Biochemist: The target is a Fido domain-containing protein from Lactobacillales: MNFLTENNLITINAYLIQRYSPGEDVGVKVPEALDMTVNSVHTSLFGEEMYPTLFDKSAVLFINLIKKHCFYNANKRTAYHALATFLQMNNYEILLETDDAVEFCVMVATWDDEFDILKKKVRNTIKDNSKALDV

The starting minibinder is: MTEAAREFLAVLRRAGLSSPEILNNAHLLFVLFELHGEMTEEEFAAYLRAAGLSEEQVEAAIRYVRELKRRRAQ

Here is the predicted structure of the unmutated complex.
């Protein structure tokens, strides 16, 4: 499985700001949050991975990028493009239309209930809207 | 990793790129280029240079993505 690095996420954020909102500040606002976000997909307890599948890992990455506000700007847009990039690096393509992708980001950003419910909802949304690229 | 991504990285390794870190960044940039139809070849080349690719490696990368486009257009 291929993983995104902190430098990869910084590159995505910078690209999106330069392309779509060039007046906004580029950069990492909360370096500790970014470090935690990258490492949290590998979390294990008692020798078991908490996020064992690609879709479990994708869900926790996406949620944390939206909620932790690692960057000065473009946090939601960075999160969605990071999700799409992570999936494609691992032979999957997410097939959400633009309006659905925006609603998905907003649902995560405004979620105010149990994390386990959100995680399962996000994982299932990603899985149900992704297809394998190679045979 | 997709077949196109494997081929892309093999082209870069053939052109002398051995750094695991730079190869990882080149893989990311290739994926971004594939996802964003709006990224020009000039922009892609500039990102590859900033990631640490030599001019020969950038030239090999651009030649490969042009060949890939021709292959897919058929």
């Amino acid at each position: 499985m291929n993983f995104l690095t902190e430098n990869n996420l910084i590159t995505i954020n910078a690209y999106l700001i330069q392309r779509y909102s060039p007046g906004e500040d580029v950069g990492v606002k909360v370096p500790e949050a970014l470090d935690m976000t990258v490492n949290s997909v590998h979390t294990s307890l008692f020798g078991e991975e908490m996020y064992p599948t690609l879709f479990d890992k994708s869900a926790v990455l996406f949620i944390n990028l939206i909620k932790k506000h690692c960057f000065y700007n473009a946090n939601k847009r960075t999160a969605y493009h990071a999700l799409a990039t992570f999936l494609q690096m691992n032979n999957y393509e997410i097939l959400l239309e633009t309006d659905d992708a925006v609603e998905f980001c907003v649902m995560v950003a405004t979620w105010d209930d149990e994390f386990d419910i959100l995680k399962k909802k996000v994982r299932n949304t990603i899985k149900d809207n992704s297809k394998a690229l190679d045979v | 990793m997709t077949e196109a991504a494997r081929e892309f990285l093999a082209v870069l390794r053939r052109a002398g790129l051995s750094s695991p870190e730079i190869l990882n960044n080149a893989h990311l940039l290739f994926v971004l280029f594939e996802l964003h139809g709006e990224m020009t070849e000039e922009e892609f080349a500039a990102y590859l240079r900033a990631a640490g690719l030599s001019e020969e490696q950038v030239e090999a990368a651009i030649r490969y993505v042009r060949e890939l486009k021709r292959r897919r257009a058929q």

Structural biologist: Every structure and binding outcome here is a computer prediction rather than a measurement.

Biochemist: Would an E43Q variant be preferred over the starting binder?

Structural biologist: No, the original is predicted to bind better. Glu43, in the binder's third helix, forms a salt bridge with the target's Arg19. Glutamine has a similar shape but no charge, and the complex can no longer be modelled reliably, suggesting that the charge matters.

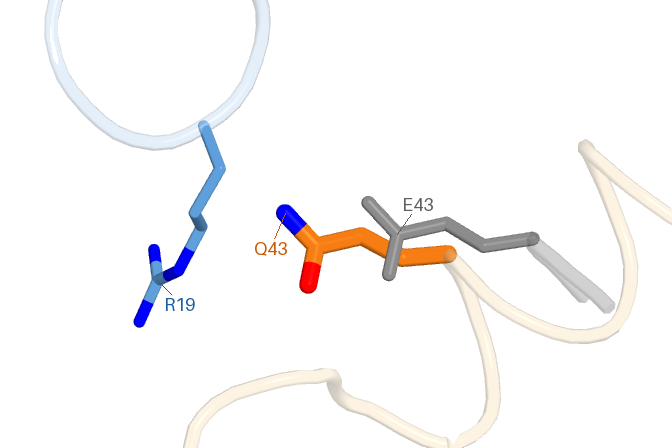
E43Q beside the target's Arg19, with the old side chain gray, the new one orange and target residues blue. Only one of the repeated predictions is pictured each time, with dashes for its possible hydrogen bonds; the text follows the consensus of the predictions, so the two can differ.

Biochemist: How does L35D look for binding?

Structural biologist: Poor; predicted binding deteriorates. Leu35, in the binder's second helix, rests against the target's Ala84, Thr85 and Gln88. Aspartate leaves the docking uncertain, probably because burying a charge there is costly.

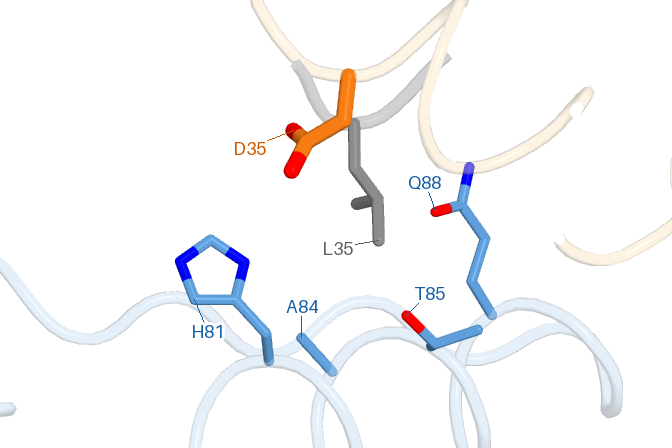
L35D with the target's His81, Ala84, Thr85 and Gln88.

Biochemist: Quick check on E3D: gain, loss, or wash?

Structural biologist: A predicted wash. Glu3, in the binder's first helix, has a hydrogen bond involving backbone with the target's Asp134. Aspartate holds no lasting contact, so that bond seems dispensable.

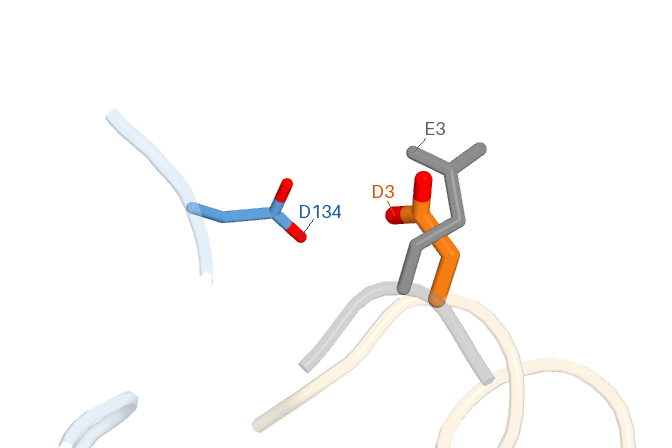
E3D near the target's Asp134.

Biochemist: Would N24Q/E38D engage the target better than the starting design?

Structural biologist: Yes, far better in the prediction, and it becomes the current lead. In the second helix, Gln24 keeps asparagine's hydrogen bond to the target's Asn8 and, being longer, also reaches the target's Phe3 backbone. The binder's His27 gains contact with the target's Asn2.

In the binder's loop, Asp38 keeps glutamate's salt bridge, backbone hydrogen bond and packing with the target's Arg19, though here it lacks the bond to the target's Tyr20. The substitutions arrive together, so neither can take the credit alone.

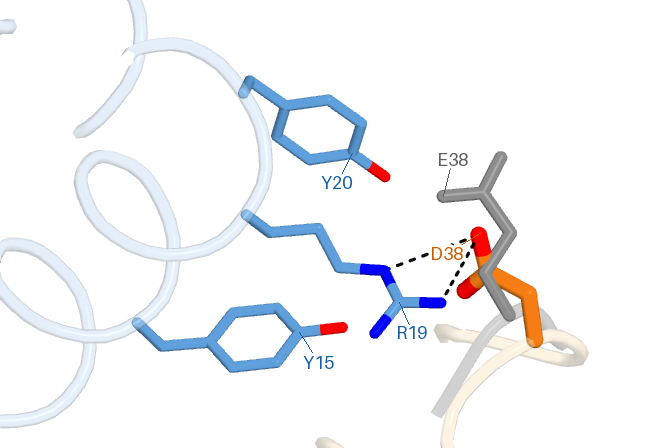
E38D with the target's Tyr15, Arg19 and Tyr20.

Biochemist: How does M1L/L28I look?

Structural biologist: Very poor; predicted binding falls sharply, with no dependable placement of the binder. Its Met1 makes backbone hydrogen bonds with the target's Met89 and Asn91, while Leu28, in the second helix, lies against the target's Asn8, Thr11 and Ile12. Isoleucine's branching near the backbone may fit badly, but either substitution could be responsible.

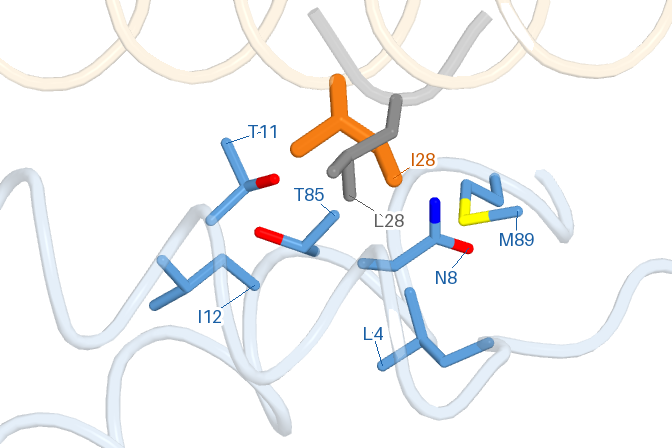
L28I among the target's Leu4, Asn8, Thr11, Ile12, Thr85 and Met89.

Biochemist: And E3R: gain, loss, or wash?

Structural biologist: A predicted gain, so it joins the current lead. Arginine gives up glutamate's hydrogen bond and only grazes the target's Asp134. A positive charge may suit that acidic neighbor, but the contacts don't explain the improvement.

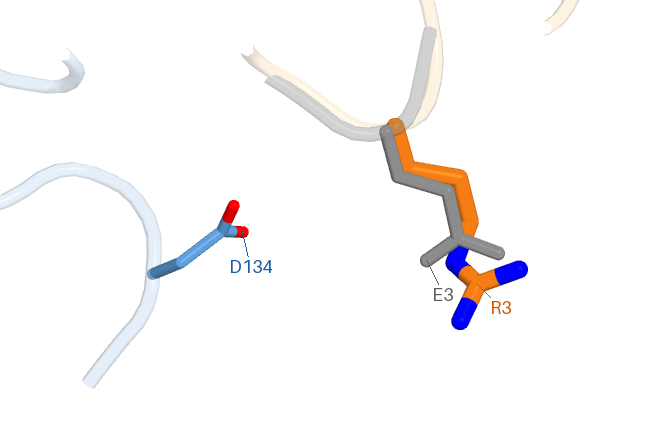
E3R near the target's Asp134.

Biochemist: Would H27Q be preferred over the current lead?

Structural biologist: No, the lead is expected to bind far better. His27, in the second helix, leans on the target's Asn2 and Met89. Glutamine hardly reaches either, and the binder's Val31 also loses contact with that methionine. The flat ring apparently supplies packing that a flexible amide cannot.

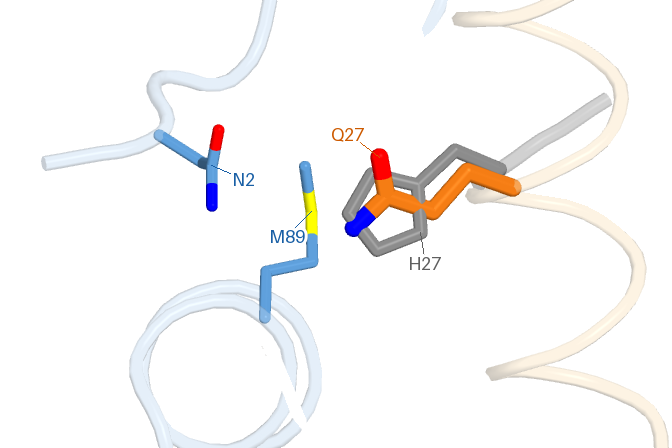
H27Q with the target's Asn2 and Met89.

Biochemist: What is the outlook for V31W?

Structural biologist: Poor; modelled binding deteriorates greatly. The binder's Val31 nestles against the target's Thr85, Gln88 and Met89. With tryptophan, no convincing complex emerges, probably because the space is too small for its double ring.

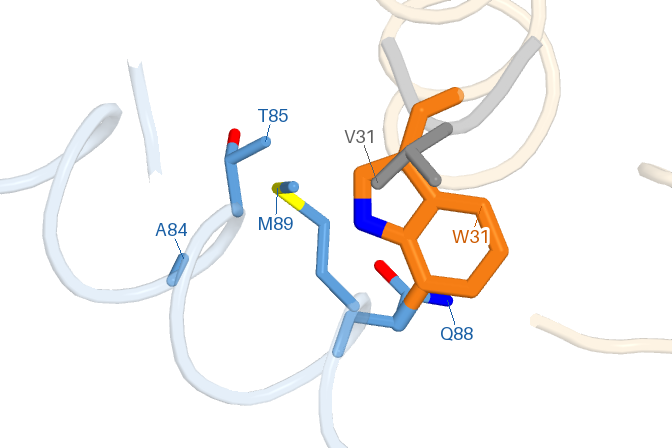
V31W with the target's Ala84, Thr85, Gln88 and Met89.

Biochemist: Gain, loss, or wash for L35P/Y47R?

Structural biologist: A large predicted loss, with the binding position unresolved. Proline replaces the leucine facing the target's Ala84, Thr85 and Gln88, and may distort the second helix. Arginine replaces a third-helix tyrosine that touches the target's Tyr15 and hydrogen-bonds to its Gln18. This step cannot separate their effects.

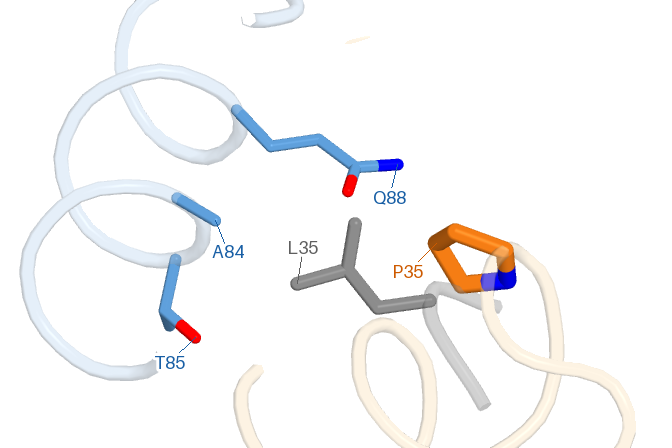
L35P with the target's Ala84, Thr85 and Gln88.

Biochemist: Would Q24K beat the current lead?

Structural biologist: No, predicted binding is far weaker. Lysine loses glutamine's hydrogen bonds to the target's Phe3 and Asn8, merely brushing those residues and the target's Thr5. The binder's His27 also parts from the target's Asn2. An amide can both donate and accept hydrogen bonds, whereas lysine only donates, which may contribute.

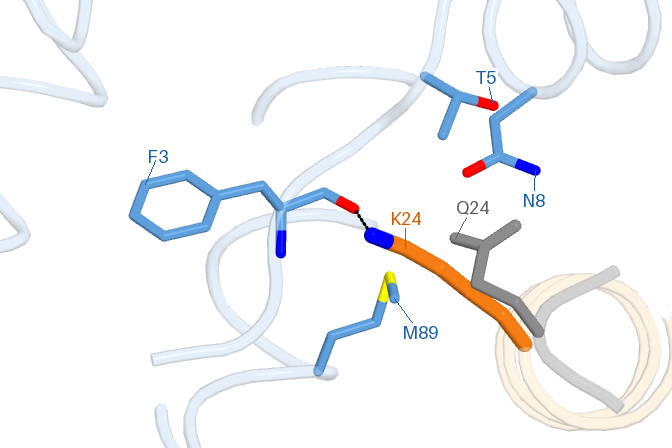
Q24K with the target's Phe3, Thr5, Asn8 and Met89.

Biochemist: How does E34Y/D38S look?

Structural biologist: Very poor in the prediction. At position 34, in the second helix, both glutamate and tyrosine only skim the target's Gln88. Ser38 still hydrogen-bonds to the target's Arg19, but loses the salt bridge and packing there, along with the bond to the target's Tyr20 that Asp38 shows in the current lead. The binder's His27 and Leu35 also lose the target's Asn2 and Thr85, respectively. The missing charge is a plausible cause, though it isn't isolated.

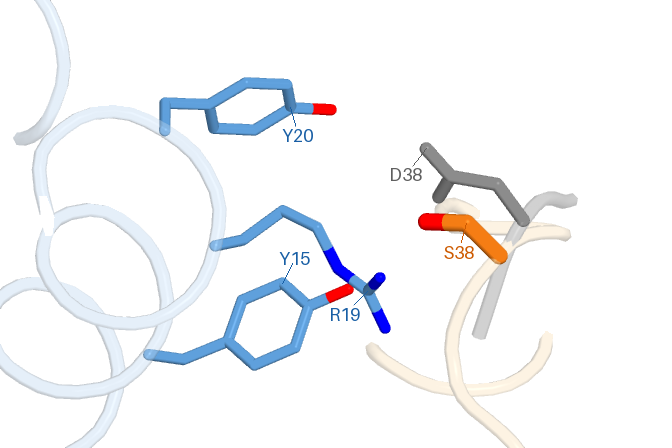
D38S with the target's Tyr15, Arg19 and Tyr20.

Biochemist: Is N25R a gain, a loss, or a wash?

Structural biologist: A predicted loss. Asn25, in the second helix, hydrogen-bonds to the target's Asn7 and Asn8. Arginine only lies against the first of these, so a short amide seems better matched to the pair.

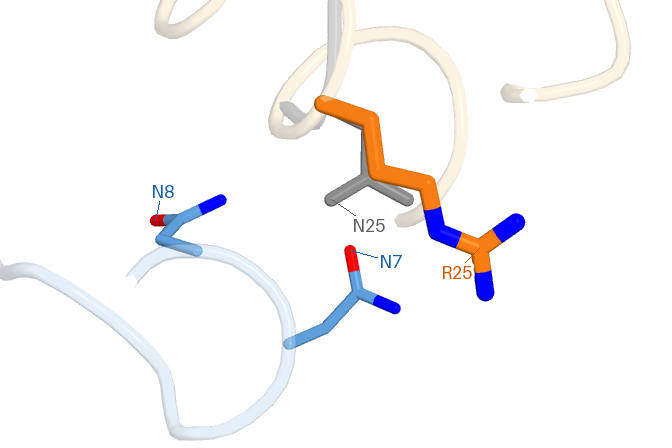
N25R with the target's Asn7 and Asn8.

Biochemist: Would E43N be preferred over the current lead?

Structural biologist: No, the lead is predicted to bind better. Asparagine loses the salt bridge to the target's Arg19 and finds no stable replacement, while the binder's Asp38 loses its backbone bond to that arginine. Both neutral amides fall short at 43, which again points to charge.

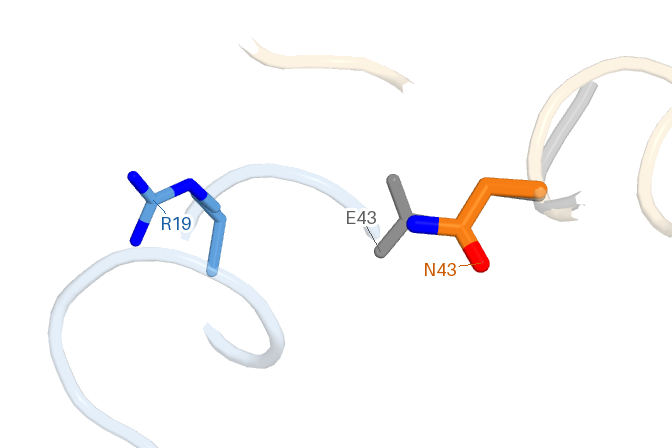
E43N beside the target's Arg19.

Biochemist: What do you make of L35Y/E43Y?

Structural biologist: Poor; expected binding drops steeply, and the docked arrangement is unreliable. Tyr35 may crowd leucine's site against the target's Ala84, Thr85 and Gln88, while Tyr43 cannot form the salt bridge to the target's Arg19. Either or both could be at fault.

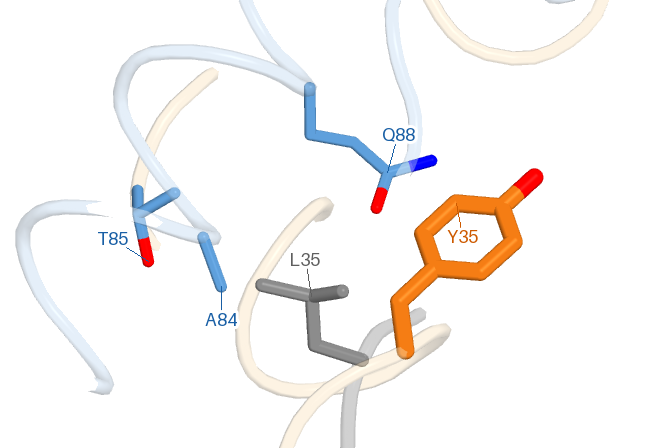
L35Y with the target's Ala84, Thr85 and Gln88.

Biochemist: Quick check on V31T: gain, loss, or wash?

Structural biologist: A wash, as modelled, so valine stays. Threonine has nearly the same shape and keeps the contacts with the target's Thr85, Gln88 and Met89. Taken with the tryptophan result, this suggests that size matters more here than a little polarity.

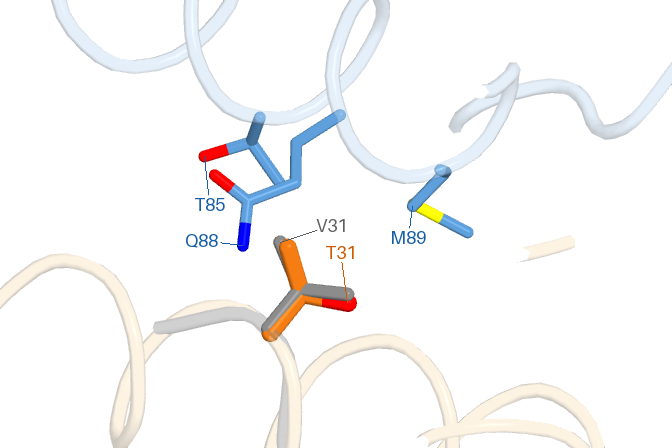
V31T with the target's Thr85, Gln88 and Met89.

Biochemist: Would L28F be preferred for engaging the target?

Structural biologist: Yes, it is predicted to bind better and becomes the current lead. Phenylalanine keeps leucine's contacts with the target's Asn8, Thr11 and Ile12 and extends to its Leu4, Thr85 and Met89, apparently filling spare room between helices. The binder's Tyr47 gains contact with the target's Thr11, although the binder's His36 loses a hydrogen bond to the target's His81.

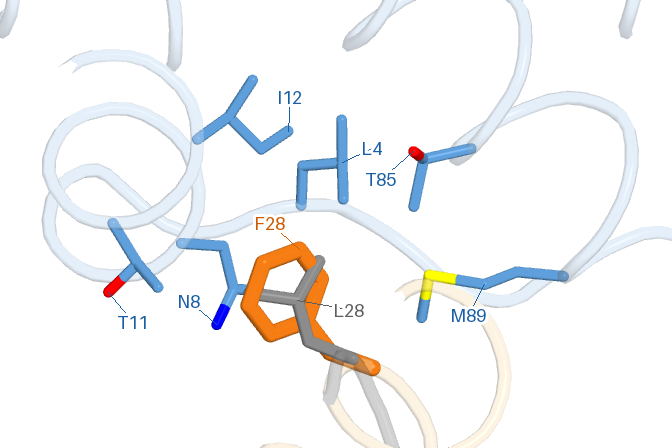
L28F among the target's Leu4, Asn8, Thr11, Ile12, Thr85 and Met89.

Biochemist: How does Q24R look?

Structural biologist: Unremarkable, with predicted binding about unchanged, so glutamine stays. Arginine loses the hydrogen bonds to the target's Phe3 and Asn8 and makes no persistent contact. Losing those bonds therefore cannot by itself explain lysine's large drop. The lead now carries Phe28, which might compensate, but the contacts don't settle it.

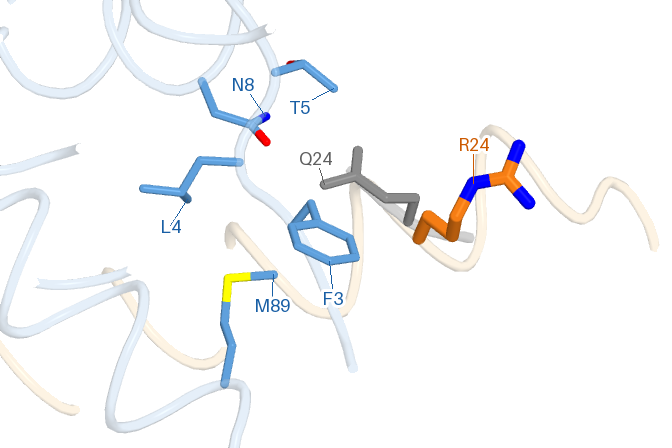
Q24R with the target's Phe3, Leu4, Thr5, Asn8 and Met89.

Biochemist: Gain, loss, or wash with H36I?

Structural biologist: A predicted wash, and histidine stays. Both side chains reach from the binder's loop to the target's Tyr15 and His81, so packing seems sufficient here, with no need for a ring.

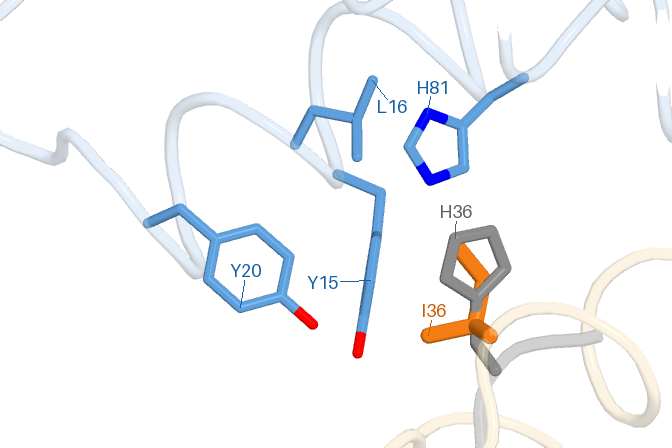
H36I with the target's Tyr15, Leu16, Tyr20 and His81.

Biochemist: Would F28K/M39D be preferred over the current lead?

Structural biologist: No, the lead is expected to bind far better, and the variant has no trustworthy docking. Lysine puts a charge into phenylalanine's largely nonpolar site, while aspartate replaces a loop methionine resting on the target's Tyr15. Both could spoil hydrophobic packing, but their shares are unknown.

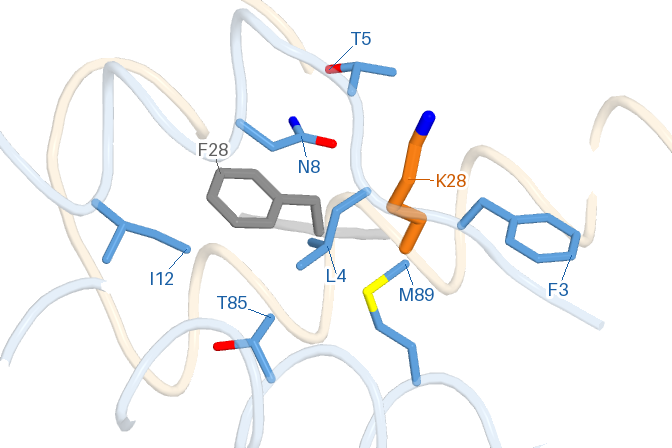
F28K among the target's Phe3, Leu4, Thr5, Asn8, Ile12, Thr85 and Met89.

Biochemist: Which design comes out best overall?

Structural biologist: The one carrying E3R/N24Q/L28F/E38D, which has a confidently modelled interface and is predicted to bind far better than the start.

Its sequence is: MTRAAREFLAVLRRAGLSSPEILQNAHFLFVLFELHGDMTEEEFAAYLRAAGLSEEQVEAAIRYVRELKRRRAQ

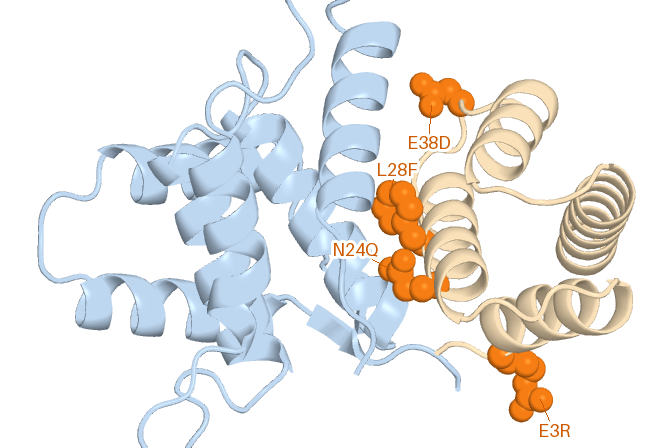
The final complex, with the target pale blue, the binder pale orange and side chains that differ from the start as orange spheres.

Biochemist: So what does this target want from a binder?

Structural biologist: The predictions favor a second helix with closely fitted side chains: phenylalanine at 28 between the target's Ile12 and Met89, histidine at 27, small valine or threonine at 31, and leucine at 35. Around the target's Tyr15, the best design places His36, Met39 and Tyr47, with isoleucine also tolerated at 36.

At the polar edges, they favor glutamate at 43 for the target's Arg19, probably with an acid at 38, and asparagine at 25 for the target's Asn8. Glutamine at 24 is a reasonable choice, though its hydrogen bonds look optional in the final design. Arginine is preferred at 3, for unclear reasons.

They argue against neutralizing 43, tryptophan at 31, aspartate at 35, glutamine at 27, arginine at 25 and lysine at 24. Proline in the second helix and charges at 28 or 39 also look risky, though those appear only in paired substitutions.